# A minibinder against a Paraburkholderia DUF6984 protein

The binder covered a surface of a DUF6984 family protein from Paraburkholderia made up of β-strands, their adjoining loops and a proline-rich stretch at the end of the chain. Aromatic and aliphatic side chains lay there among charged and polar ones.

Target sequence: MLRQLTEGETAFIRQIASRLEPADGERLLSDLACARAESQLEDGSLVHFYLDGYVRPAHVGQHTFPFEGRLTDADGAAVCVLLFADPGNRLLELEFLRWADGYLQGPDWATLQIVVKPSPL

Starting sequence of the 70-residue binder: MSEELKEAIEWLEENKEEIKELVKQRNYLTIKDDGLKGFHVIVEMDEDENLTFQIRNKEGDFLEEVTYEN

Structure prediction before any mutation:
């Protein structure tokens, strides 16, 4: 069921937008303003975004924004959160990646730190 | 590079078409398989279905990035 974004989701996306080139940041904030969310998995690790008035391209594909969030899960395990765009650079998906075994327990947004996503030099 | 990382990369190359189908179904997070030797893989795909795999260790540190053209 479609829902509003949580405060944590919204703050994460705004922090990424503030670090992007101005035009890219403005587009992401515009997408955020019309976004609704739907969790795809029971542990909440995969969230799809739907943008009012936007019909996504028929082709599939995705790429990450160049920043990631690092957080602590409820049990203390390290977690990363990634933000994805579609081929048109529109807000697509948010994804948690728990490095330890097991399902996501409940990432603590208060522990969030934004870093540049690692890449080849 | 370690022998385990080389084996994981070989596994990715051998299975890239199956992974592409998972991406199309939006069912791609960490790809778990004995062939990945405990590494985590973040998958990107562009409009031409070229795949990029970013390989992280179990602590989340970057190890390698490989691209396979469609």
């Amino acid at each position: 069921m479609l829902r509003q974004l949580t405060e944590g989701e919204t703050a994460f996306i705004r922090q990424i937008a503030s670090r992007l080139e101005p035009a890219d940041g403005e587009r992401l904030l515009s997408d955020l303003a019309c976004a609704r969310a739907e969790s795809q998995l029971e542990d909440g690790s995969l969230v799809h975004f739907y943008l009012d008035g936007y019909v996504r391209p028929a082709h599939v594909g995705q790429h990450t924004f160049p920043f990631e969030g690092r957080l602590t899960d409820a049990d203390g395990a390290a977690v990363c959160v990634l933000l994805f765009a579609d081929p048109g650079n529109r807000l697509l998906e948010l994804e948690f990646l728990r490095w330890a075994d097991g399902y996501l327990q409940g990432p603590d947004w208060a522990t969030l730190q934004i870093v540049v996503k690692p890449s080849p030099l | 590079m370690s022998e385990e990382l080389k084996e994981a990369i070989e596994w990715l190359e051998e299975n890239k078409e199956e992974i592409k189908e998972l991406v199309k179904q939006r069912n791609y997070l960490t790809i778990k398989d004995d062939g990945l030797k405990g590494f985590h893989v973040i998958v990107e795909m562009d409009e031409d279905e070229n795949l990029t795999f970013q390989i992280r260790n179990k602590e989340g540190d970057f190890l390698e990035e490989v691209t396979y053209e469609n």

Every verdict on binding, like every structure, came from computation rather than measurement. In each trial, a script made one or more swaps in the best design so far, called the reference, and the variant was compared with it.

## Trial 1: E47L

E47L replaced a binder loop glutamate that rested against target H59 and P87. Predicted binding was stronger, and the variant became the reference. Leucine touched only P87, so the gain may have come from removing a charge that was costly to shield from water.

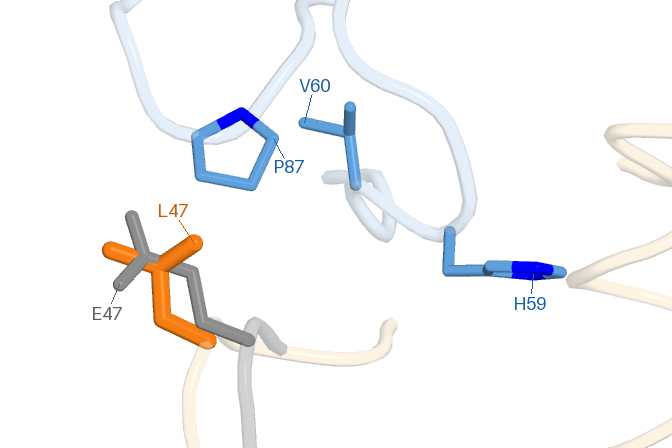
E47L beside target H59, V60 and P87, with the old side chain in gray, the new one in orange and target residues in blue. Throughout, dashed lines are the polar contacts of just the one model drawn; the text counts only contacts that most of the models share.

## Trial 2: F62T

F62T put threonine in place of a binder loop phenylalanine lying along target P118, S119 and P120. The variant was a poorer predicted binder and was set aside. Threonine kept those neighbours and formed hydrogen bonds to the backbone of target P118 and L121, but binder Q54 lost its bond to P118 and binder E65 left P120. The new bonds perhaps failed to repay these losses and that of the broad ring.

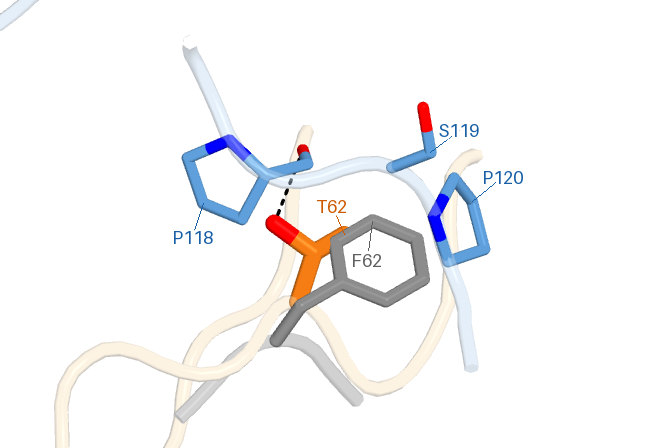
F62T with target P118, S119 and P120.

## Trial 3: L47Q

L47Q exchanged the binder leucine next to target P87 for a neutral, polar glutamine. Predicted affinity was essentially unchanged, and leucine stayed. Glutamine also touched P87, which suggested that shedding the original charge mattered more here than adding hydrophobicity.

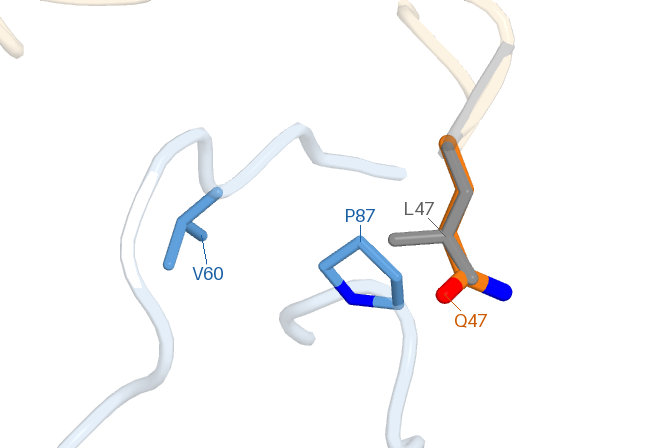
L47Q with target V60 and P87.

## Trial 4: Y28R, G60W and F62T

Three binder loop swaps, Y28R, G60W and F62T, came together. The backbone of Y28 had hydrogen-bonded to target Q62, G60 had grazed target W99, and F62 had lain along target P118 to P120. The modelled interface improved, and all three swaps entered the reference.

W60 spread across target R70, V79, C80, L97 and W99, while binder K58 also settled against W99. T62 again bonded to the backbone of the target's tail, and R28 found no steady partner. Since F62T alone had been unfavourable, the surface buried by tryptophan was the likeliest source of the gain, although no variant isolated it.

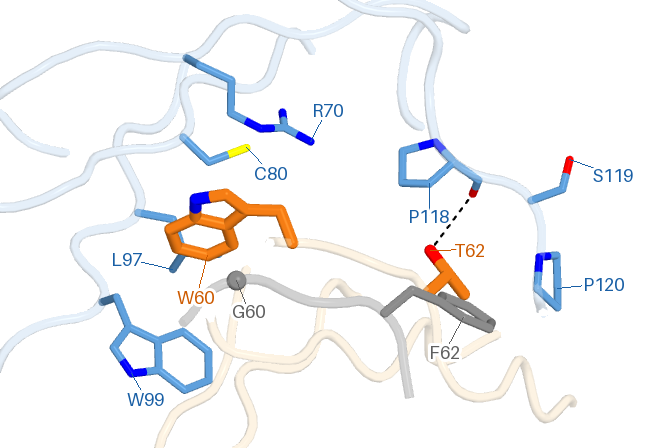
G60W and F62T with target R70, C80, L97, W99 and P118 to P120.

## Trial 5: K24D, K32N and R56D

K24D, K32N and R56D altered three basic binder residues. K24, in the first helix, had brushed target H59, and loop residue K32 had formed a salt bridge with target D101. R56, in the second strand, had paired with target E68 near R70 and P118.

The combination was predicted to be severely damaging and was discarded. The binder could no longer be placed reliably on the target. Removing both salt bridges and setting an acid near E68 offered a plausible cause, but the share of each swap was unknown.

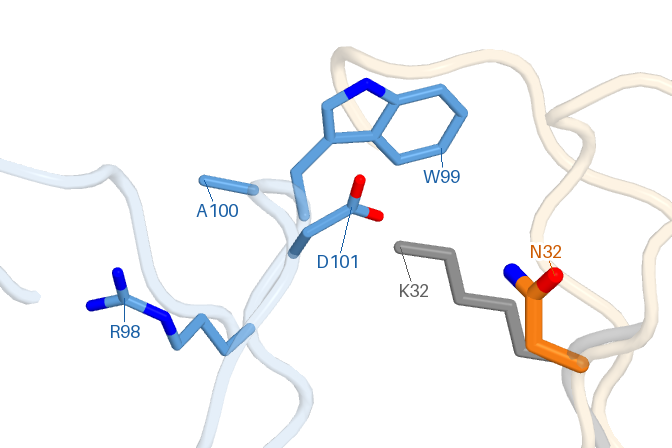
K32N laid onto the reference pose, with target R98, W99, A100 and D101.

## Trial 6: I42F

I42F enlarged a residue in the binder's first strand that nestled against target L82, F84 and L97. Predicted affinity decreased sharply, so isoleucine remained. Phenylalanine kept L82 and L97 and reached target C80, but lost F84. This hydrophobic patch probably fitted a compact, branched side chain better than a large ring.

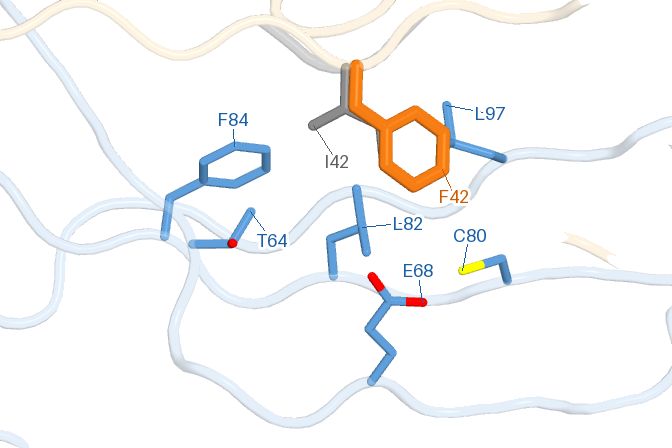
I42F with target T64, E68, C80, L82, F84 and L97.

## Trial 7: K58L

K58L replaced the binder loop lysine that leaned on target W99. Predicted binding was weaker, and the reference stood. Leucine still touched W99, so the contacts did not explain the decline. Lysine's charged tip may have contributed something that a nonpolar side chain could not.

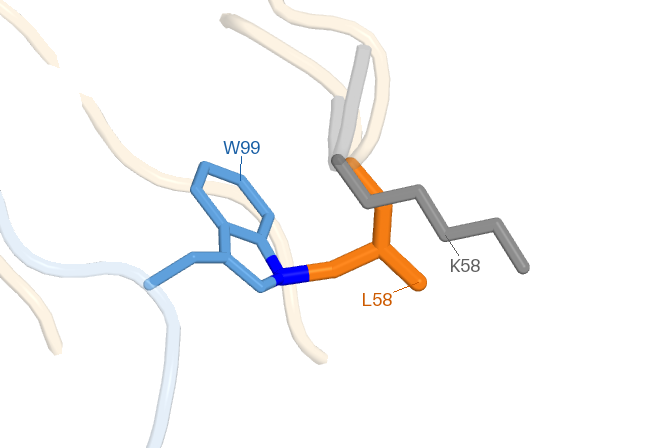
K58L with target W99.

## Trial 8: R56Y

R56Y substituted tyrosine for the binder arginine that paired with target E68, touched P118 and lay near the like charge of R70. This was a far poorer predicted binder and was dropped. No dependable binding arrangement emerged. The salt bridge to E68 seemed to outweigh any repulsion from R70, a reading that also fitted the variant containing R56D.

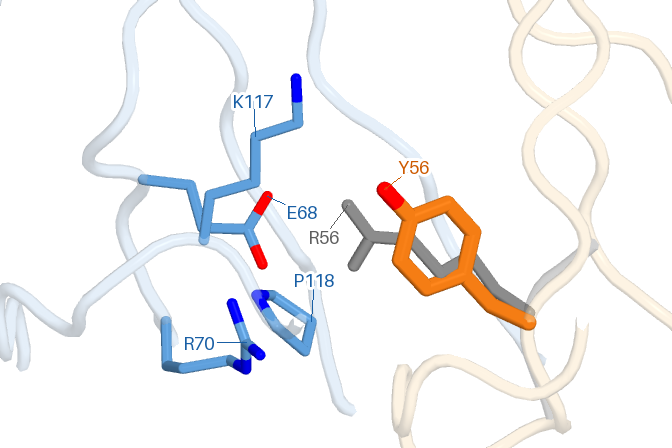
R56Y laid onto the reference pose, with target E68, R70, K117 and P118.

## Trial 9: L29I, T30V and E44L

L29I, T30V and E44L changed a binder loop and the first strand. L29 had touched target L46, Q62, F84, E93 and E95, and T30 had hydrogen-bonded to target E95 beside L97. E44 had rested on target H63, hydrogen-bonded to T64 and formed a salt bridge with K117.

The modelled interface deteriorated greatly, and none of the swaps was kept. The binder's position became uncertain. Valine and leucine lacked the polar groups of T30 and E44, a likely cost, though the altered branching at position 29 could also have mattered.

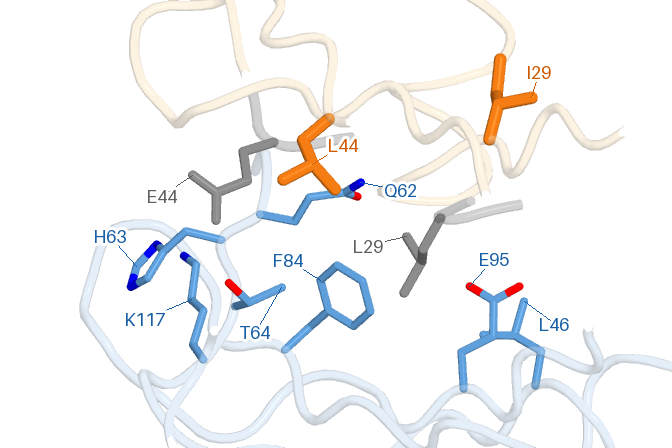
E44L and L29I laid onto the reference pose, with target L46, Q62, H63, T64, F84, E95 and K117.

## Trial 10: G38V

G38V added a side chain to a binder loop glycine at the fringe of target W99. The swap was predicted to be tolerated, without clear benefit, and glycine was retained. Valine likewise only skimmed W99, apparently too far out to contribute.

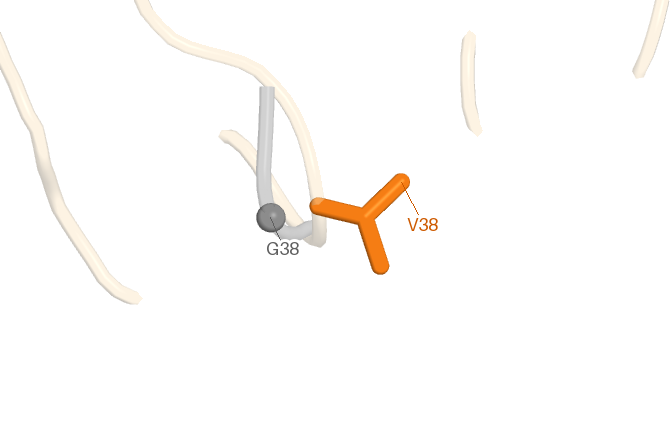
G38V, with no target residue near enough to be drawn.

## Trial 11: T30H, N57I and L63W

T30H and N57I lay in binder loops, and L63W in the third strand. T30 had bonded to target E95 and touched L97, whereas N57 and L63 had made only glancing contact with target W99 and L121, respectively. Predicted binding was much weaker, leaving the reference unchanged.

W63 lay along target K117 to P120 and hydrogen-bonded to the tail's backbone. H30 kept the bond to E95 but lost L97, and I57 stayed peripheral. The binder shifted, however, and its W60 lost target L97 and W99. The added grip on the tail may have come at the expense of the fit elsewhere, but no single swap could be blamed.

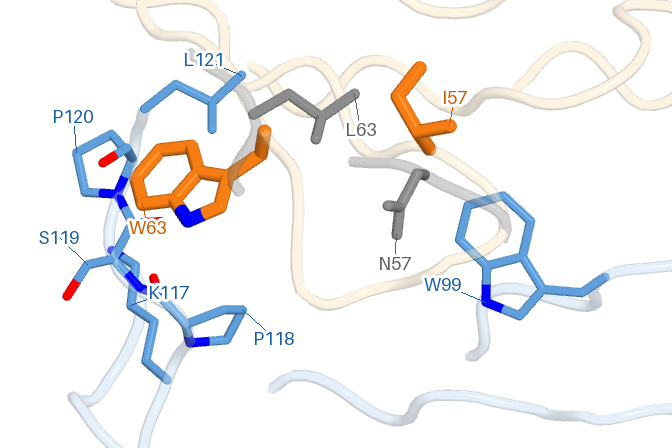
L63W and N57I with target W99 and K117 to L121.

## Trial 12: H40I

H40I replaced a histidine in the binder's first strand that sat against target W99. Predicted affinity held about level, and histidine stayed. Isoleucine preserved the contact, while binder K32 and Q54 gained hydrogen bonds to the target's R98 backbone and T64, respectively. Covering W99 from this position did not appear to require a ring.

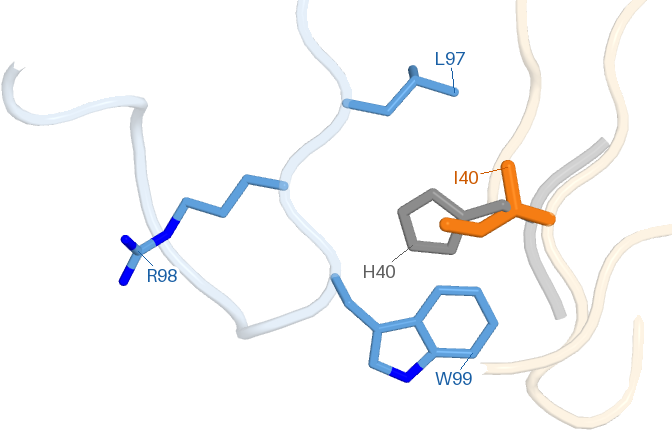
H40I with target L97, R98 and W99.

## Trial 13: V43S

V43S changed a valine in the binder's first strand whose backbone hydrogen-bonded to target Q62. The swap was predicted to be damaging and was not adopted. The bond survived, so the contacts offered no explanation. Serine, which favours strands less than valine does, may have supported the binder's fold less well.

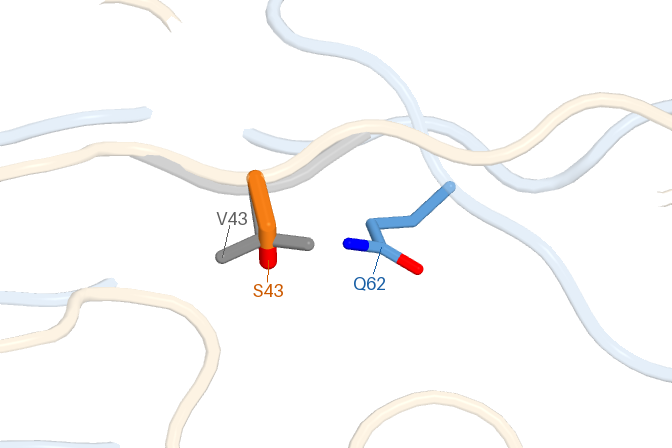
V43S with target Q62.

## Trial 14: L29N

L29N put an amide in place of the binder loop leucine surrounded by target L46, Q62, F84, E93 and E95. Predicted affinity increased greatly, and this variant became the reference.

Asparagine hydrogen-bonded to Q62, E93 and E95, added a bond from its backbone to E95, and stayed against F84. Nearby, binder K32 gained contact with target L97 and bonds to the backbone of R98 and A100. Leucine had probably covered polar groups without satisfying them, whereas a similarly sized amide supplied partners.

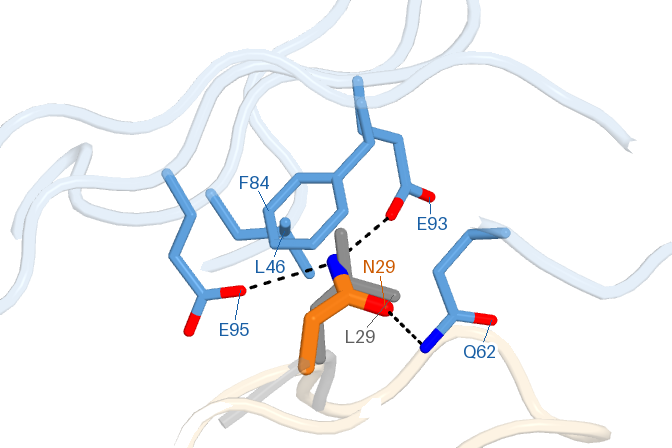
L29N with target L46, Q62, F84, E93 and E95.

## Trial 15: N29K

N29K replaced the binder asparagine bonded to target Q62, E93 and E95 with a longer, positive lysine. The modelled interface deteriorated markedly, so asparagine was kept. Lysine still bonded to Q62 and formed a salt bridge with E93, but the bonds to E95 disappeared, as did the one from binder R26 to Q62. Charge attraction apparently could not replace a closely fitted hydrogen-bond network.

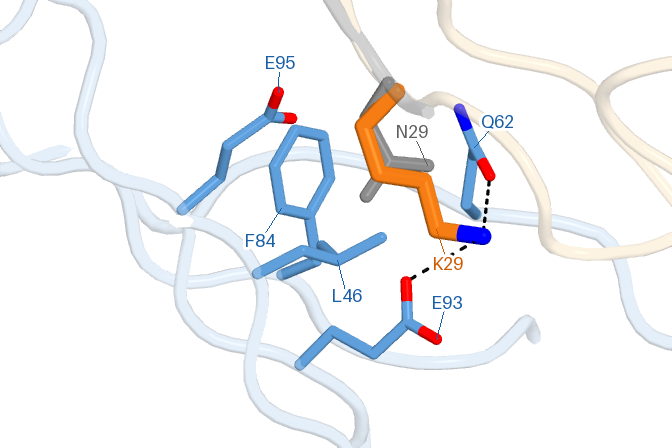
N29K with target L46, Q62, F84, E93 and E95.

## Trial 16: R28K, L47F and E65I

R28K and L47F altered binder loops, and E65I the third strand. In the current reference, R28 formed a salt bridge with target E95, L47 touched target P87, and E65 touched target P120. The variant was a much poorer predicted binder and went no further.

K28 turned to target L41 and S45, while F47 and I65 both broadened their contacts. Meanwhile, binder N29 lost its hydrogen bond to target E93, and binder T30 its bond to E95. Disruption around these two glutamates may have outweighed the added surface, although the effects of the swaps could not be separated.

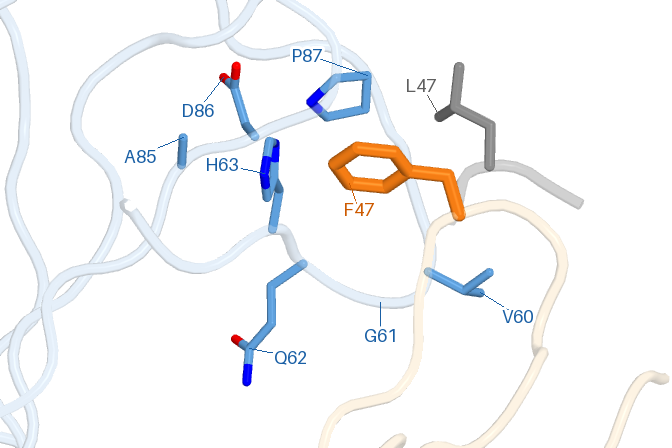
L47F with target V60 to H63 and A85 to P87.

## Trial 17: K58M

K58M exchanged the binder lysine beside target W99 for a flexible, uncharged methionine. Predicted binding was far weaker, and lysine remained. The complex was too uncertain for contacts to be read. Both leucine and methionine removed the positive charge, hinting that it mattered, but why methionine fared so poorly was unclear.

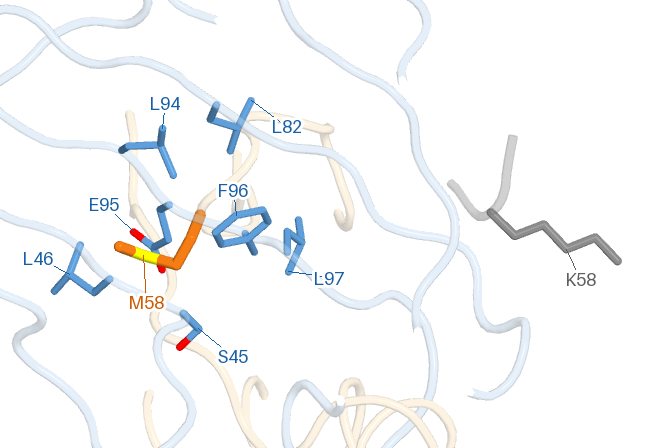
K58M laid onto the reference pose, with target S45, L46, L82 and L94 to L97.

## The design with Y28R, L29N, E47L, G60W and F62T

The best design was the one from trial 14, which carried Y28R, L29N, E47L, G60W and F62T. It was a far better predicted binder than the start, and its interface was modelled with confidence.

Final sequence: MSEELKEAIEWLEENKEEIKELVKQRNRNTIKDDGLKGFHVIVEMDLDENLTFQIRNKEWDTLEEVTYEN

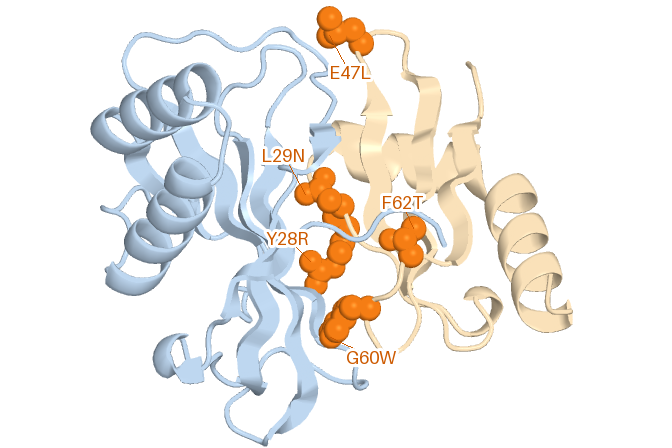
The final complex, with the target in pale blue, the binder in pale orange and the side chains that differ from the start as orange spheres.

## What the predictions favoured

Against target Q62, E93 and E95, the predictions favoured a compact polar network. Asparagine at binder position 29 clearly surpassed leucine and lysine, and binder R26, R28 and T30 bonded around it. The hydrophobic patch at target L82 and F84 suited isoleucine at binder position 42, with valine preferred to serine next door. Binder W60 covered the surface around target C80, L97 and W99, though its benefit was inferred from a combined swap.

Arginine at binder position 56, paired with target E68, and lysine at 58, beside target W99, both appeared worth preserving. So did binder E44, facing target T64 and K117, on less direct evidence. Position 47 did better with leucine or glutamine than with glutamate, while 38 and 40 tolerated the swaps tried.

The predictions argued against a bulky ring at 42, lysine at 29, and loss of the positive side chains at 56 and 58. They also disfavoured combinations that added contact at the edges while disturbing the polar network or the seating of binder W60.